# Nanobody variants against the exodeoxyribonuclease 7 small subunit

The target was the exodeoxyribonuclease 7 small subunit from Burkholderiales.

Target sequence: MPKAPSPSSPPASEPGTPPLPANYEEAMRELEQLVVQLESGELPLEQLLAAYQRGAELLQFCNGRLEAVESQIKVLDEGMLKPWTPE

Starting nanobody, numbered sequentially along the chain: QVQLVESGGGLVQAGGSLRLSCAASGFVFIFYTMAWFRRAPGKEREFVAAIRPGGGSTRYTDSVKGRFTISRDHAKNTVSLQMNSLRPEDTAVYYCARVLAIPLSFGEERFDYWGQGTRVTVSA

In silico complex, binder last:
């Protein structure tokens, strides 16, 4: 069995790489903090690329969550939802 | 300092065209959804068009679909609104606005910074 550091697994479990947010609201909160850091001018040059890459990742996450919701609304609107009789 | 400066307004005859421009500075432009709103005389400000980060996804209010095109240029940090087939009903002050990332809706309360506006008058 290879002596793998914990990060031999998929990207979502790599050490030092923050996981994706649990939801849209957490992603927005992190992005807001990241923007403050970027605009402060205090990030070292070697951290700027990682910060921009994280920002792009958070934007893609937000876009994906909104597209999924939009698709479900469209399915409910177009799909013939089975009648459900509330009490 | 965040700035949004609109330009390109003016007087045009119905059926004509105008191109509005919004110069953005002082923030990380590529992370923001940009939008155009307008306020006609005696009316509340209404949503016109928005463009998400990355420049691919756009939204328009129904009355301008097919006539207006929103675009953005990340190299110049500008947002543009190409307005074709203008009607007297398009007469308004047009405002550029921003909101971080991708908003859930385009109510004006979502947008945290606004330009001063540029006036568009469409004569019959």
């Amino acid at each position: 069995m290879p002596k793998a550091p914990s990060p031999s697994s998929p990207p979502a479990s790599e050490p030092g790489t923050p996981p994706l947010p649990a939801n849209y609201e957490e992603a927005m909160r992190e992005l807001e903090q990241l923007v403050v850091q970027l605009e402060s001018g205090e990030l070292p040059l070697e951290q700027l690329l990682a910060a921009y890459q994280r920002g792009a990742e958070l934007l893609q996450f937000c876009n994906g969550r909104l597209e999924a919701v939009e698709s479900q609304i469209k399915v409910l609107d177009e799909g013939m939802l089975k009648p459900w009789t509330p009490e | 300092q965040v700035q949004l400066v609109e330009s390109g307004g003016g007087l045009v005859q119905a059926g004509g065209s105008l191109r509005l421009s919004c110069a953005a500075s002082g923030f990380v432009f590529i992370f923001y959804t940009m939008a155009w709103f307008r306020r006609a005389p005696g009316k509340e400000r209404e949503f016109v068009a928005a463009i998400r980060p990355g420049g691919g996804s756009t939204r328009y209010t129904d009355s301008v679909k097919g006539r207006f095109t929103i675009s953005r240029d990340h190299a110049k940090n500008t947002v543009s609104l190409q307005m074709n087939s203008l009607r007297p009903e398009d007469t308004a002050v047009y405002y550029c606005a921003r909101v971080l990332a991708i908003p859930l809706s385009f109510g004006e309360e979502r947008f945290d910074y606004w330009g001063q506006g540029t006036r568009v008058t469409v004569s019959a």

All structures and binding outcomes here were predicted by computation, and none was measured.

## Step 1: F27L

The F27L variant, altered in CDR1, was expected to bind on par with the starting design. Binder F27 had only grazed target E39, so its ring probably contributed little. L27 made a backbone hydrogen bond to target Y52, and binder V28 reached target V35, but hydrogen bonds from binder V28 to target E39 and from binder R52 to target N63 were lost. The starting design remained the current lead.

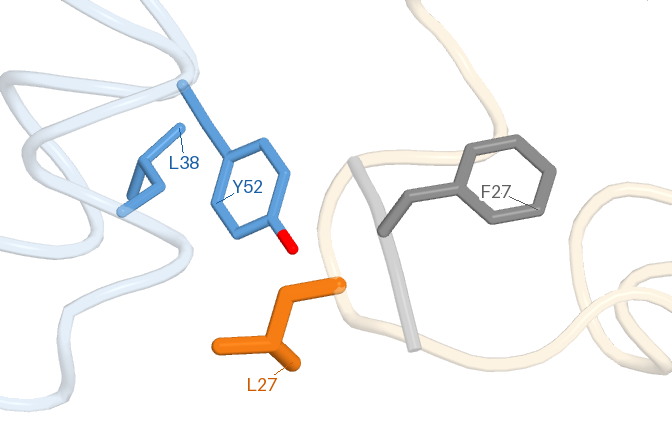
F27L near target L38 and Y52 (blue), with the old side chain in gray and the new in orange, and the old binder laid onto the new pose. Only one of the repeated predictions is pictured each time, with dashes for its possible hydrogen bonds; the description keeps to bonds found in a majority of the models.

## Step 2: L104I

Per the model, binding after L104I in CDR3 moved neither up nor down relative to the current lead. Leucine had rested against target Y24 and L66, whereas isoleucine, which branches closer to the backbone, kept only Y24. The loss had no evident cost in this background, and the mutation was not carried forward.

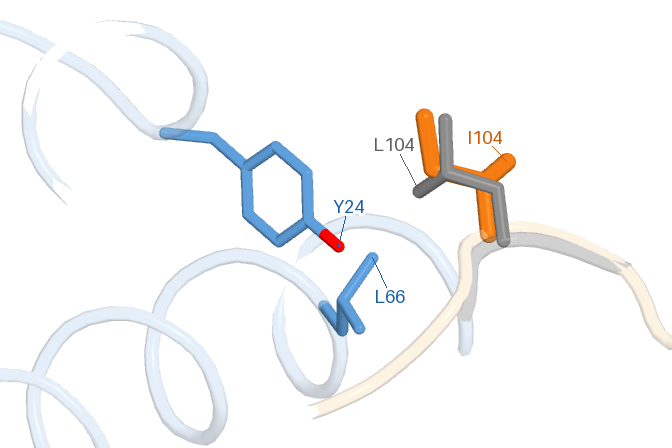
L104I beside target Y24 and L66.

## Step 3: I102V

Under I102V in CDR3, predicted affinity for the target went up. Isoleucine had made a backbone hydrogen bond to target Y24 and packed against target C62, N63 and L66. Valine, one carbon smaller, kept all but the N63 contact. Target N63 now hydrogen-bonded to the backbone of binder G54 instead of to binder R52, while binder L100 lost touch with target M28. The smaller nonpolar side chain may have let CDR2 settle better against the helix. This variant became the current lead.

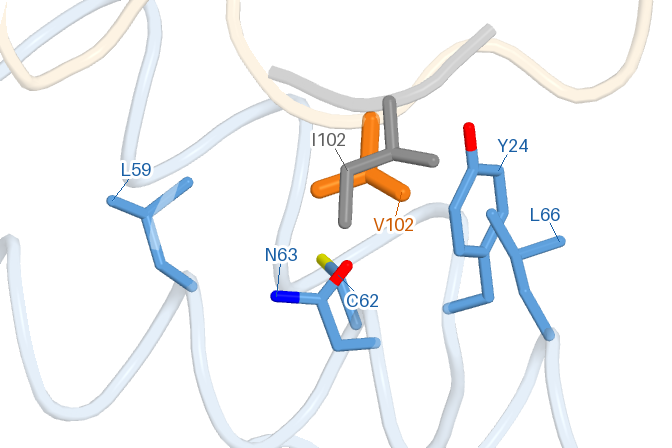
I102V among target Y24, C62, N63 and L66.

## Step 4: L100E

For the L100E variant, binding was expected to be far weaker than the current lead's. This CDR3 leucine had lain against target E32 and V35, and with glutamate the nanobody could not be placed reliably. A negative charge probably suited neither the acidic E32 nor the nonpolar V35. Leucine was retained.

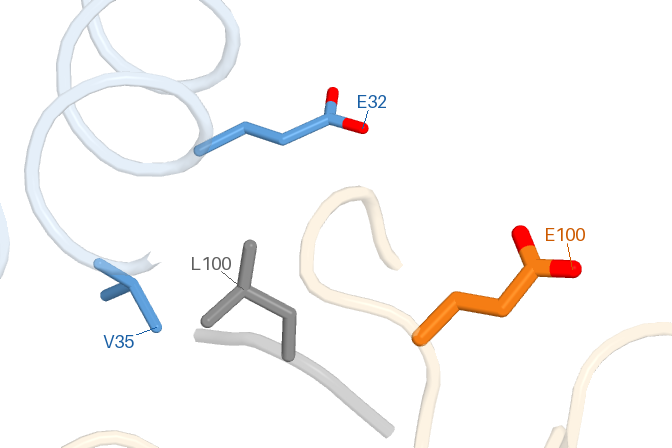
L100E laid onto the earlier design's pose, beside target E32 and V35.

## Step 5: V102S

Modelled binding after V102S moved sharply downward. Serine hydrogen-bonded to target N63 but gave up valine's packing against target C62 and L66 and its backbone bond to target Y24. The pose shifted, separating binder G54 from target N63 and binder L104 from target Y24. New contacts with target M28 and E70 did not compensate, suggesting that this site needed nonpolar packing. Valine stayed.

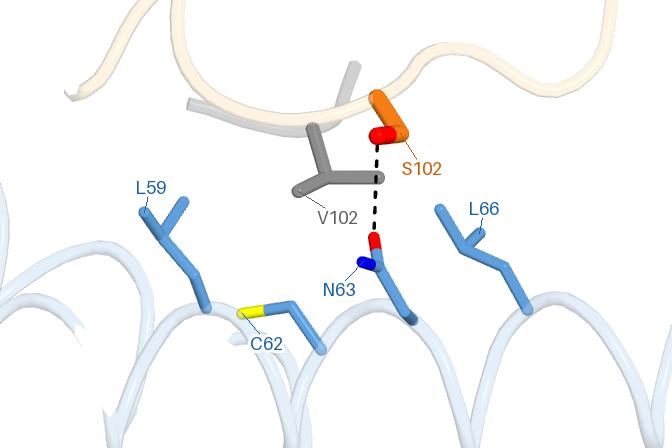
V102S near target L59, C62, N63 and L66.

## Step 6: R59L

With R59L in CDR2, computed affinity went down. Arginine had formed a salt bridge with target E70, which an uncharged leucine could not do. The leucine and binder F106 both met target W84, while binder G54 lost its backbone bond to target N63. The added hydrophobic contact was apparently worth less than the polar interactions it replaced, and arginine was kept.

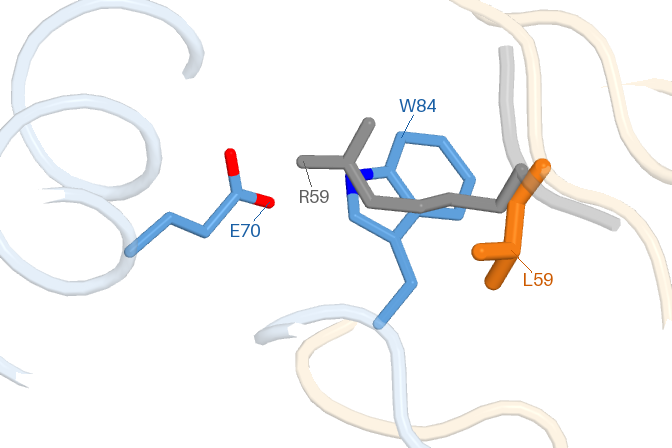
R59L with target E70 and W84.

## Step 7: V28K

The V28K variant was predicted to bind much more weakly than the current lead. This CDR1 valine had packed against target E39 and Y52, with a backbone hydrogen bond to E39. Although lysine might in principle have paired with that glutamate, no dependable pose emerged. The cost of partly burying a charge may have outweighed any attraction. The mutation was dropped.

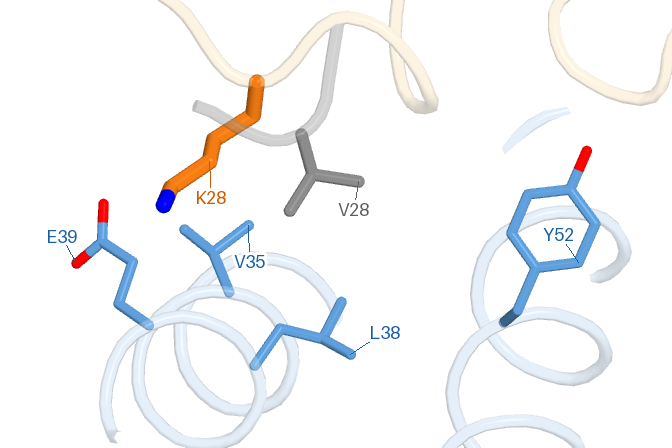
V28K near target V35, L38, E39 and Y52.

## Step 8: P53Q

Per the model, P53Q in CDR2 moved binding steeply downward. Proline had sat against target L59 and made a backbone hydrogen bond to target N63. Glutamine kept only the L59 contact, and in the shifted pose binder G54 also lost target N63 and binder L104 lost target Y24. Proline's rigid ring probably held the loop in a shape that a flexible, polar residue could not maintain. The current lead was unchanged.

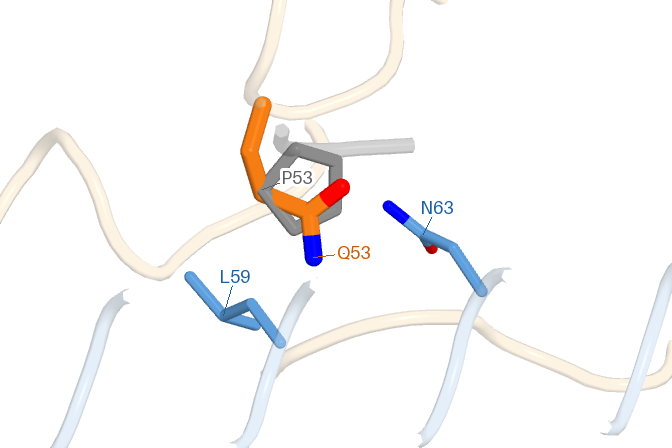
P53Q beside target L59 and N63.

## Step 9: L100Y

Under L100Y, predicted affinity fell a long way. Where leucine had covered target E32 and V35, tyrosine yielded no trustworthy bound arrangement, so there were no new contacts to explain the result. One possibility was that its hydroxyl faced a nonpolar surface without a hydrogen-bonding partner. The mutation was set aside.

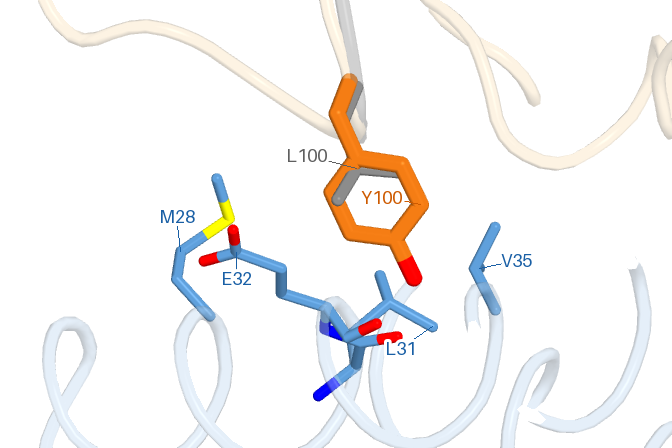
L100Y laid onto the earlier design's pose, near target M28, L31, E32 and V35.

## Step 10: P53L

For P53L, binding was expected to be weaker than the current lead's. Leucine preserved both proline's contact with target L59 and its backbone bond to target N63, although binder L104 parted from target L66. The penalty was milder than glutamine's, suggesting that nonpolar character supplied part of what this position needed and proline's shape the rest. Proline stayed.

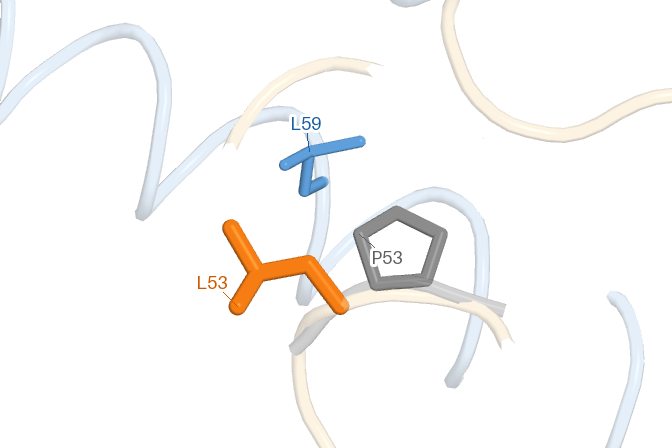
P53L against target L59.

## Step 11: L104V

Computed binding after L104V moved downward. The shorter valine still touched target Y24 but no longer reached target L66. Isoleucine had lost the same contact without penalty in the starting background, so that loss alone did not explain the outcome; valine's smaller hydrophobic surface may have mattered. Leucine was retained.

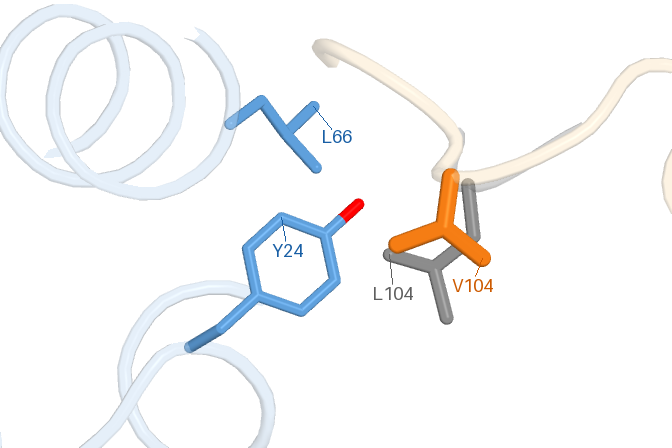
L104V beside target Y24 and L66.

## Step 12: V28L

With V28L, predicted affinity for the target rose. Leucine kept valine's packing and backbone hydrogen bond with target E39, and exchanged contact with target Y52 for contact with target L38. Its extra reach probably gave a better hydrophobic fit against the helix, without the charge that lysine had brought. This variant, carrying I102V and V28L, became the current lead.

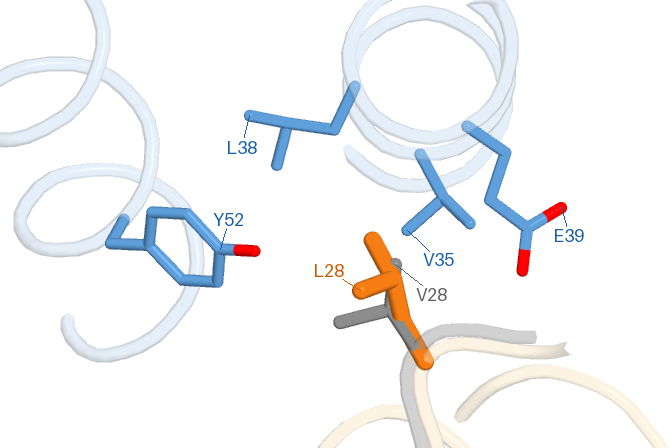
V28L among target V35, L38, E39 and Y52.

## Step 13: I30E

The I30E variant was expected to bind far more weakly than the current lead. This CDR1 isoleucine had leaned on target Y52, and glutamate left the nanobody's placement uncertain. A strongly hydrated carboxylate was probably a poor substitute for hydrocarbon against the aromatic ring. Isoleucine was kept.

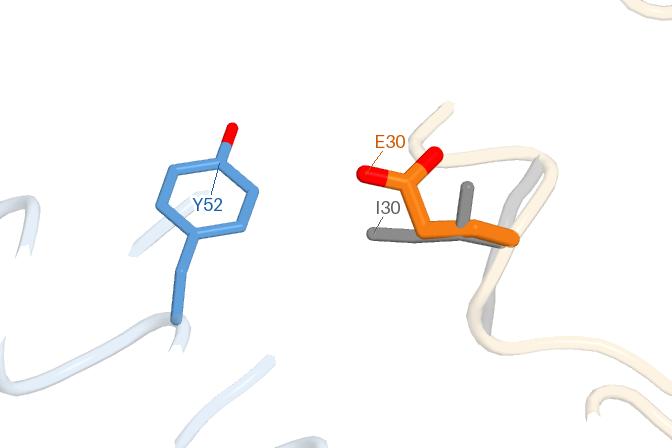
I30E laid onto the earlier design's pose, beside target Y52.

## Step 14: R52K

In the model, R52K in CDR2 sent binding sharply downward. Arginine had lain against target L66 and formed a salt bridge with target E70; lysine instead hydrogen-bonded to target N63. As the pose shifted, binder F31 lost target L31, binder P53 lost its bond to target N63, and binder L100 slid from target V35 to M28 and L31. Positive charge alone seemed insufficient without arginine's reach and broad guanidinium group. Arginine stayed.

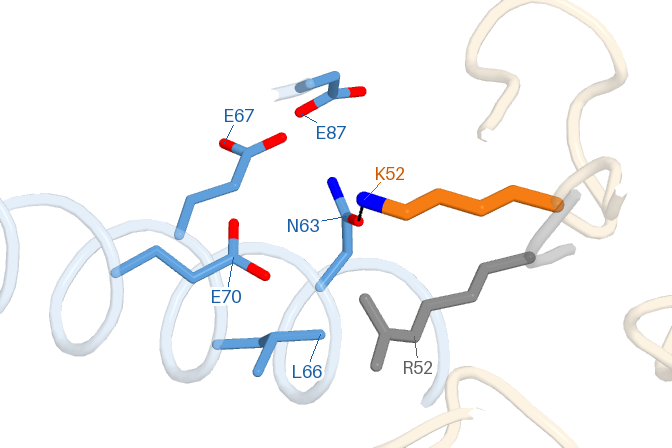
R52K near target N63, L66, E67 and E70.

## Step 15: P103L

Under P103L in CDR3, predicted affinity held steady. Proline and leucine alike only brushed target Y24 and L66. Elsewhere, binder Y32 gained a hydrogen bond to target E39, binder V102 met target M28, and binder L104 traded target Y24 for E70, while binder A101 lost target M28 and L31. These changes apparently cancelled out, and the mutation was not carried forward.

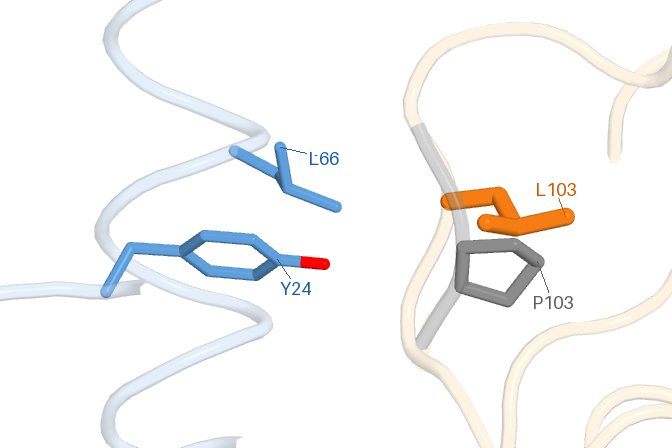
P103L near target Y24 and L66.

## Step 16: L100F

For the L100F variant, binding was expected to be stronger than the current lead's. Phenylalanine kept leucine's contacts with target E32 and V35 and added target L31, which binder A101 relinquished. The ring probably covered this patch more fully. The comparison also pointed to tyrosine's hydroxyl, rather than its ring, as the likely problem in step 9. L100F joined I102V and V28L in the current lead.

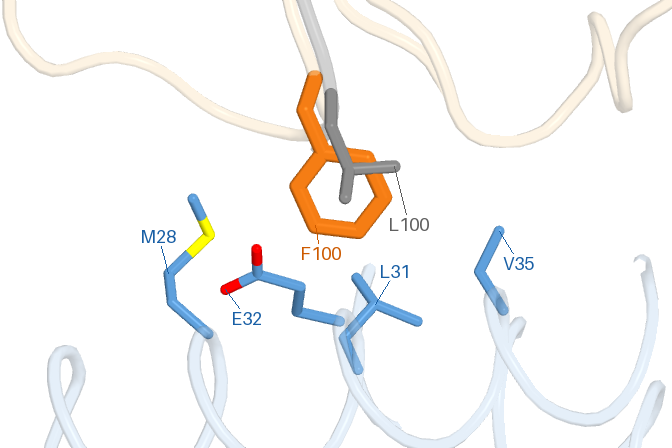
L100F among target M28, L31, E32 and V35.

## Step 17: V102K

Modelled binding after V102K dropped far below the current lead's. Valine had made its backbone hydrogen bond to target Y24 and, in this background, packed against target C62 and N63. Lysine gave no reliable pose, probably because a long, charged side chain did not fit a site suited to a compact, nonpolar one. Valine was retained.

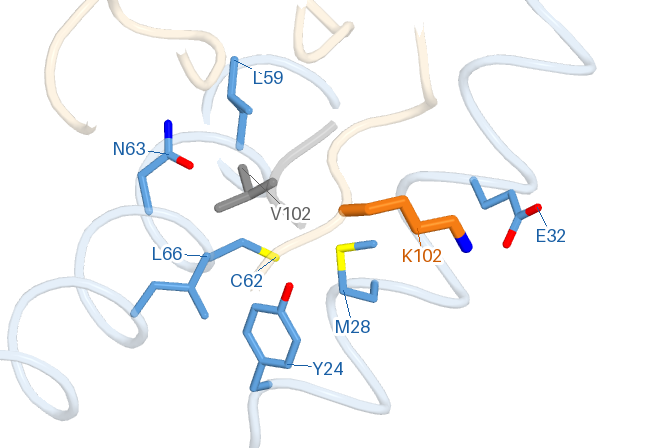
V102K near target Y24, M28, C62, N63 and L66.

## The final design and the target's preferences

The best design overall carried V28L, L100F and I102V. It had a confidently modelled interface and was predicted to bind far more strongly than the starting nanobody.

Final sequence: QVQLVESGGGLVQAGGSLRLSCAASGFLFIFYTMAWFRRAPGKEREFVAAIRPGGGSTRYTDSVKGRFTISRDHAKNTVSLQMNSLRPEDTAVYYCARVFAVPLSFGEERFDYWGQGTRVTVSA

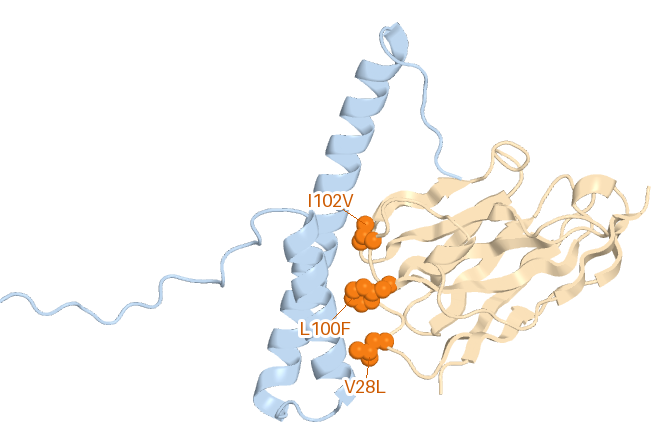
The whole final complex, with the target in pale blue, the binder in pale orange and the side chains that differ from the start as orange spheres.

The predictions favored a mostly hydrophobic binder surface laid across the target's helices. In CDR1, this meant leucine at 28 against target L38 and E39, and isoleucine at 30 against target Y52. Binder F31 spanned target L31, V35, L38, Y52, G55 and L59, although no mutation tested it. In CDR3, the favored residues were phenylalanine at 100 against target L31, E32 and V35, a compact valine at 102 beside target C62, and a side chain of leucine's size at 104 against target Y24.

CDR2 supplied most of the polar contacts. Here the predictions favored arginines at 52 and 59, both paired with target E70, and proline at 53, whose backbone joined that of binder G54 in bonding to target N63.

Binder positions 27 and 103 accepted leucine with little predicted effect. The changes the predictions disfavored were lysine at 28 or 102, glutamate at 30 or 100, a hydroxyl-bearing residue at 100 or 102, a smaller side chain at 104, and every tested replacement of binder R52, P53 or R59.